Engineer: The target is hydrogenase maturation factor HypA: MHEASIVTELLRIASDECSKNGYTKIDSIKVIVGRATGVMTDALLFAFNVLKEDTLAKEANLIIEEIPVRGVCKDCGKEFESNENYLIFECPSCGSFSVNIISGKELNITEMEVSQ

The starting minibinder is: NISPNGKPLLLPFTSLRGLVEPVLDFTEEVQKKLAKGEITTREGLRMVLEFYMEVVKDNPDYQAALRRIYEEMKKKLFGE

Predicted complex (target, then binder):
């Protein structure tokens, strides 16, 4: 499962950083997910809740911040934001598909909360 | 109930984007074809849906959800 691979890597990184800093428990993990990645956040949450059980994160919450798609039309120059979760981007002002996506491709771990 | 927050730990900027690079690359290629007029919007939508269905092929419930989303998008975009 695609989201399971993401969670596996997320848990590995978080566990390594938690241990490196001298802590033994992860209480929360925050991730930023851009809508242009196609990642389904409910699948990500499901995989997290299954895979966390044998890790330092077994009692942790996953906090997901979704980043909308923002683009600039190459034909008319206007910036736009897409609320749609399909991966085709059309300028709402002129109908052009010649666009530059400037935001929405993020997939990052940003912070966590840890304890002893 | 979640206990009060522990100690915040800011991670270095850590990108997992490489795990979704195939999706980003494929959709960029579809986007280029649309911009050049080589395919219609309907063809582009079908190509993206079929690719993403392969990405989640091991989850029949998600495949069913994606098909429902696709049908709703066809209604919204094409009046079908």

Analyst: All structures and binding outcomes here are computed predictions, not measurements.

Engineer: The first round is A35I, in binder helix 1, where alanine rests against target F97 and S98. True or false: the variant is predicted to bind less tightly than the start.

Analyst: True, so the start remains the incumbent. Isoleucine touches the same pair, but binder L24 and T27 lose contacts and Y52 loses a hydrogen bond. The extra bulk may nudge the binder out of place.

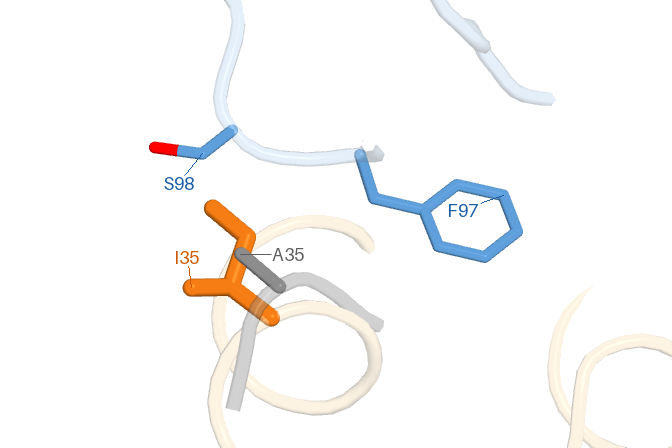
A35I beside target F97 and S98, with the old side chain gray, the new one orange and target residues blue. Only one of the repeated predictions is pictured each time, with dashes for its possible hydrogen bonds; a bond that most other predictions lack is treated as absent in the text.

Engineer: Next come F13N, R17P and V20D, whose original residues touch target N108, K105, and T37 with L107, respectively. Does the variant lose or gain affinity?

Analyst: It loses predicted affinity, and its placement is uncertain. Proline could disturb helix 1, and aspartate could suit target L107 poorly, but no single change can be blamed.

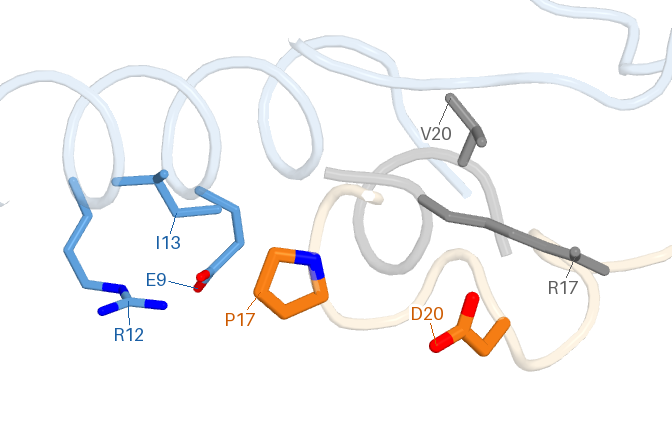
R17P and V20D, with the old binder laid onto the new pose, near target E9, R12 and I13.

Engineer: V20E alone replaces that valine against target T37 and L107. Is it expected to bind worse?

Analyst: Yes, far worse, with no reliable pose. Valine probably fills a snug, nonpolar site where a longer, charged side chain is costly to bury.

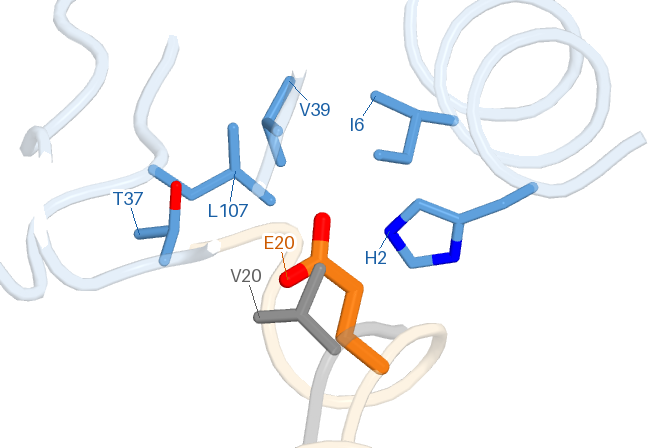
V20E among target H2, I6, T37, V39 and L107.

Engineer: T27K changes a helix 1 threonine lying against target L87. Gain, loss, or wash?

Analyst: A predicted wash, so threonine stays. Lysine hydrogen-bonds to the backbone of target A36 and Y86, while binder Y52 loses its hydrogen bond and binder K76 its salt bridge to target E84. These may cancel out.

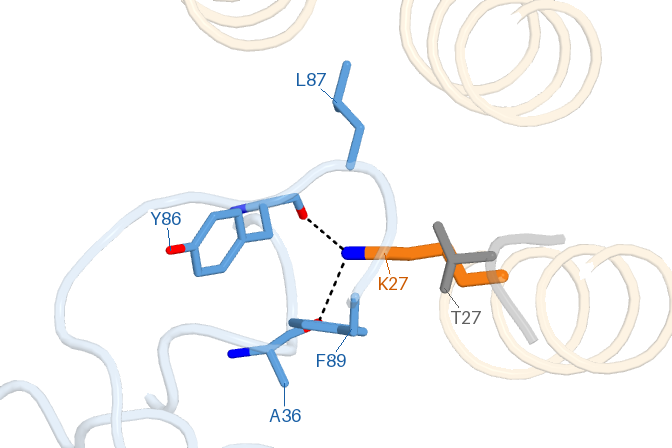
T27K with target A36, Y86, L87 and F89.

Engineer: Now G6K, L11Q and Q31F. Binder G6 grazes target V114. Loop residue L11 touches target E17 and I109 and pairs backbones with T110, while helix 1's Q31 hydrogen-bonds to the target backbone at F89 and F97. True or false: predicted binding weakens.

Analyst: True, and the set is dropped. Binder K6 and Q11 make only glancing contact, and F31 leans on target I88 and F89 without glutamine's hydrogen bonds. Losing bonds at two sites could explain it, though their shares are unknown.

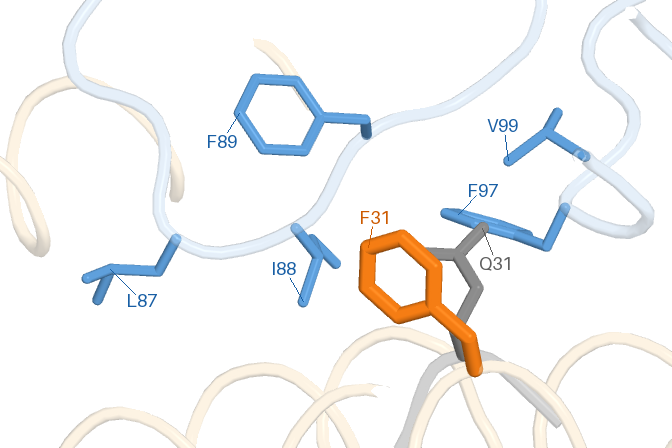
Q31F among target L87, I88, F89, F97 and V99.

Engineer: L24K replaces a helix 1 leucine resting on target K105. Will it bind worse?

Analyst: Yes, far worse in the prediction, and no dependable pose emerges. Leucine likely covers the hydrocarbon stem of target K105, whereas another lysine would repel its charge.

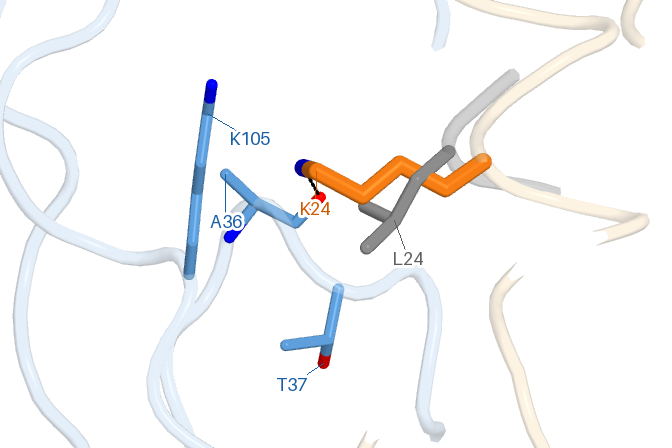
L24K near target A36, T37 and K105.

Engineer: Take K7I, V20M and L45K together. Binder K7 pairs backbones with target V114, V20 meets target T37 and L107, and helix 2's L45 touches target Y86. Is affinity lost or gained?

Analyst: Predicted affinity falls sharply, leaving the contacts uncertain. Methionine may crowd the valine's site, or lysine may bring charge into a nonpolar patch; this round cannot separate the changes.

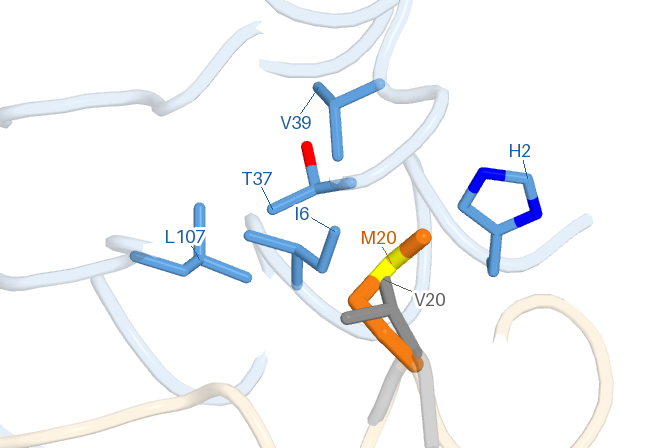
V20M among target H2, I6, T37, V39 and L107.

Engineer: Quick check on L34I, where the helix 1 leucine contacts target I88 and F97: gain, loss, or wash?

Analyst: A wash, as modelled, so leucine stays. Isoleucine keeps only F97, but binder Q31 and L45 pick up target I88, perhaps compensating.

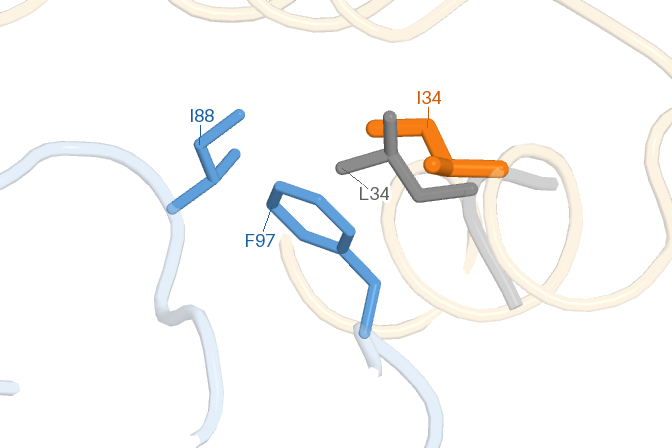
L34I beside target I88 and F97.

Engineer: F13I changes a loop residue lying on target N108. True or false: it binds less tightly than the incumbent.

Analyst: False; predicted binding is roughly equal, and the incumbent stands. Isoleucine finds no lasting target contact, suggesting that the ring's contact with N108 contributes little.

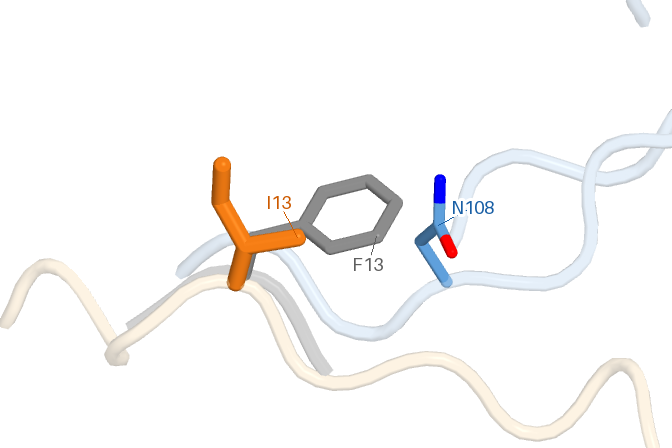
F13I beside target N108.

Engineer: Y52R is in helix 2, where tyrosine touches target G38 and M40 and hydrogen-bonds to the G38 backbone. Does affinity fall or rise?

Analyst: Predicted affinity rises, making this the incumbent. Arginine keeps the G38 bond, adds one to the backbone of target Y86 and lies against L87. Its long side chain, rich in hydrogen-bond donors, appears to bridge two target loops.

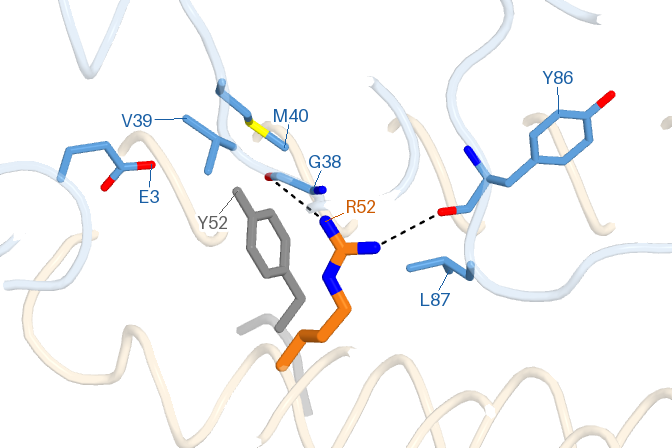
Y52R with target E3, G38, V39, M40, Y86 and L87.

Engineer: Next are L10S and L16F. Binder L10, in the strand, touches target E111. Loop residue L16 contacts target E9, L10, L107 and I109, pairing backbones with L107. Is binding expected to worsen?

Analyst: No, it is about equal, and neither is kept. Phenylalanine holds the backbone bond and reaches target I6, I13 and N108, but leaves E9. Serine has no stable contact, and binder L11 loses its bond to target T110. Gains may offset losses.

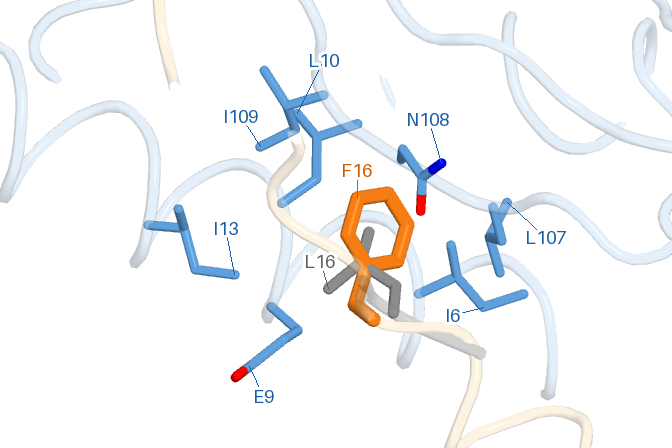
L16F among target I6, E9, L10, I13, L107, N108 and I109.

Engineer: P12N replaces a loop proline that just brushes target E17 and I109. Gain, loss, or wash?

Analyst: A computed wash, so proline remains. Asparagine has no consistent partner, and there was probably little contact to lose.

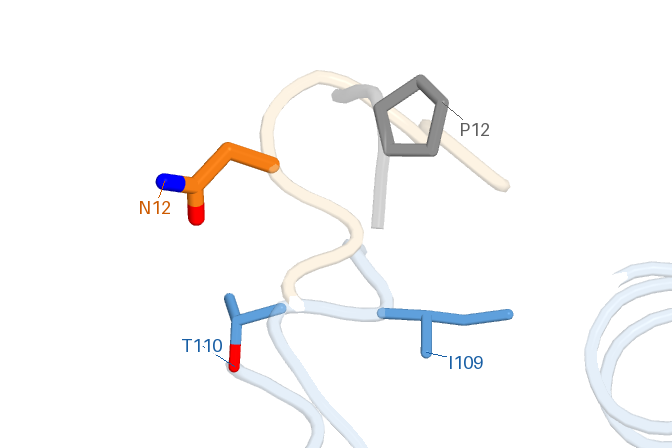
P12N, with the old binder laid onto the new pose, near target I109 and T110.

Engineer: T41P changes a helix 2 threonine touching target F97. True or false: it binds less tightly.

Analyst: False; it is predicted to bind more tightly and is carried forward. Proline still meets F97, and binder L77 gains target I88, while binder T27 and Q31 each give up a contact. That hardly explains the gain, though proline may steady the start of the helix.

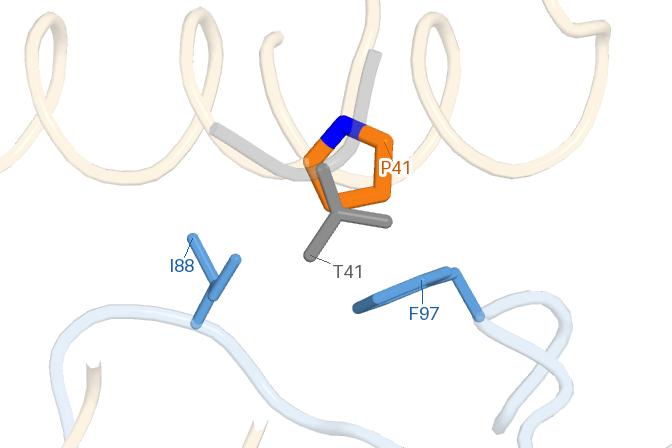
T41P beside target I88 and F97.

Engineer: Now N59D with Y62A. Loop residue N59 skims target M1. In the incumbent, helix 3's Y62 touches target E3 and M40 and hydrogen-bonds to E3. Does the pair lose or gain affinity?

Analyst: It gains predicted affinity, and both are kept. The contacts don't show why: aspartate sits near the like charge of target E3, and alanine scarcely reaches M40.

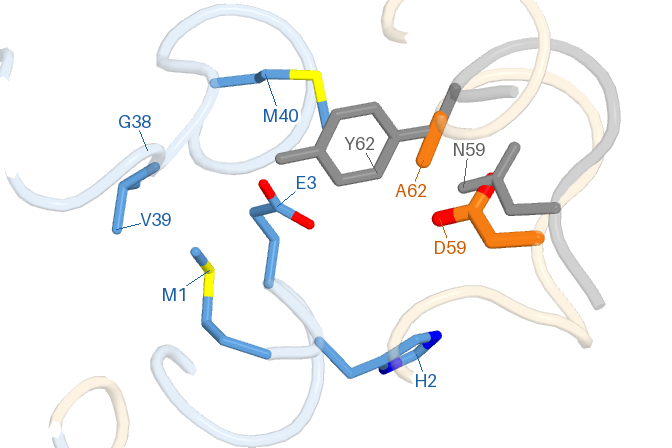
Y62A and N59D with target M1, H2, E3, G38, V39 and M40.

Engineer: K7Y replaces a loop lysine that now touches and hydrogen-bonds to target Y23, besides pairing backbones with V114. Is it going to bind worse?

Analyst: No, about equally by prediction, so lysine stays. Tyrosine lies against both residues, losing the Y23 bond but keeping the backbone pairing, which probably depends little on the side chain.

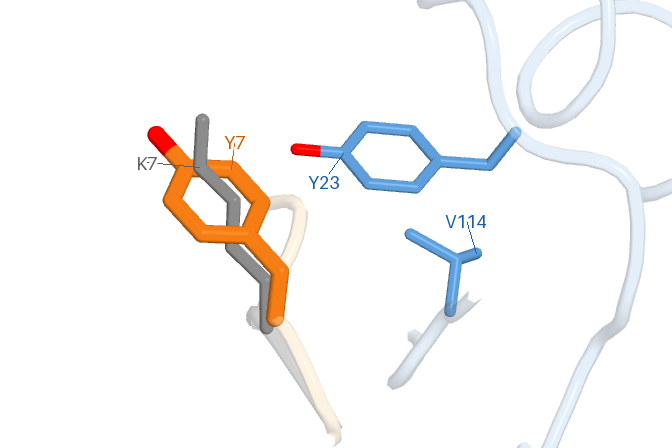
K7Y beside target Y23 and V114.

Engineer: Consider P8R, L11R and M73Q. Strand residue P8 grazes target M112 and E113. Binder L11 contacts target E17, I109 and M112 and bonds to T110, while helix 3's M73 touches target Y86, L87 and I88. Gain, loss, or wash?

Analyst: A predicted gain, and all three enter the incumbent. Binder R8 rests on target Y23 and takes over K7's backbone bond to target V114, suggesting that the strand shifts register. Binder R11 forms a salt bridge with target E111, and Q73 hydrogen-bonds to the target backbone at L87 and I88. Any of these could contribute.

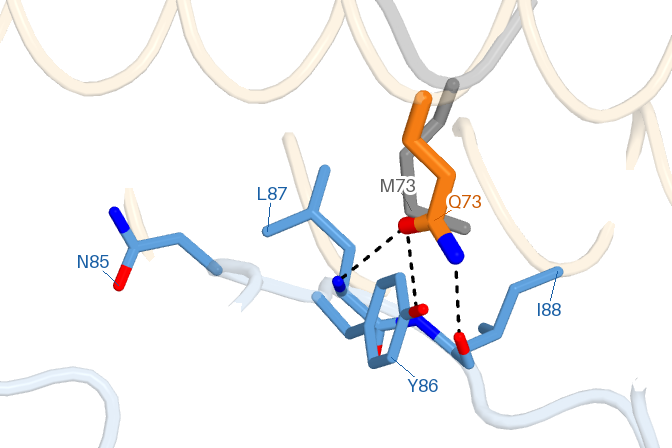
M73Q with target N85, Y86, L87 and I88.

Engineer: R11Y replaces that arginine, salt-bridged to target E111. True or false: binding weakens.

Analyst: False; modelled binding is roughly equal, and arginine stays. Tyrosine still touches E111, while binder P12 and T14 gain contact with target I109. The salt bridge seems dispensable, or is offset by this packing.

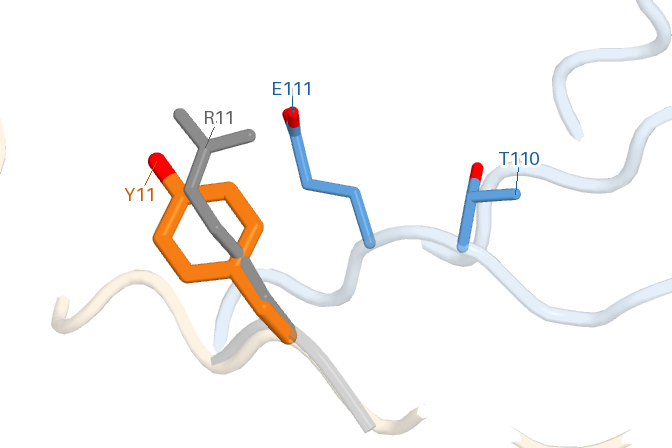
R11Y beside target T110 and E111.

Engineer: Which design ranks highest overall?

Analyst: The one carrying P8R, L11R, T41P, Y52R, N59D, Y62A and M73Q. It is predicted to bind far better than the start, with a confidently modelled interface: NISPNGKRLLRPFTSLRGLVEPVLDFTEEVQKKLAKGEITPREGLRMVLEFRMEVVKDDPDAQAALRRIYEEQKKKLFGE

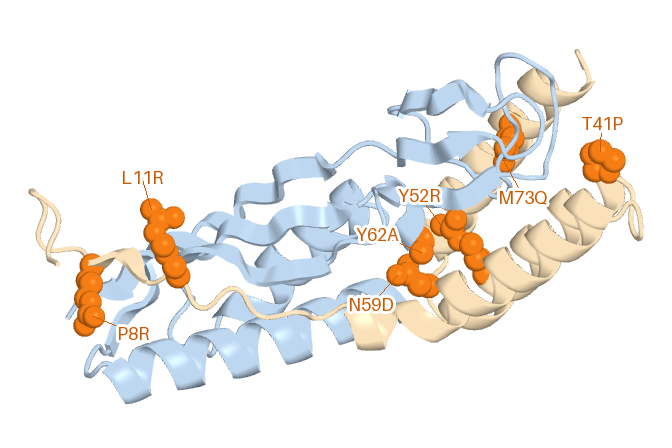
The whole final complex, with the target pale blue, the binder pale orange and side chains that differ from the start as orange spheres.

Engineer: What does this target want from a binder?

Analyst: The predictions favor a strand and loop that pair backbones with target V114, M112, I109 and L107, with some freedom of side chain at binder positions 7 and 10 through 13. Nonpolar binder residues L16, L19, V20 and L24 cover the surface around target I6, L10, L107 and K105. Binder L34, P41, L45, V48 and L77 cover target L87, I88 and F97.

Around that second patch, they favor side chains that hydrogen-bond to the target backbone: arginine at binder position 52, and possibly glutamine at 31 and 73, which change only in combinations. Only R52 and P41 show a predicted benefit as single changes.

They argue against negative charge at binder position 20, lysine at 24 and a bulky replacement such as isoleucine at 35.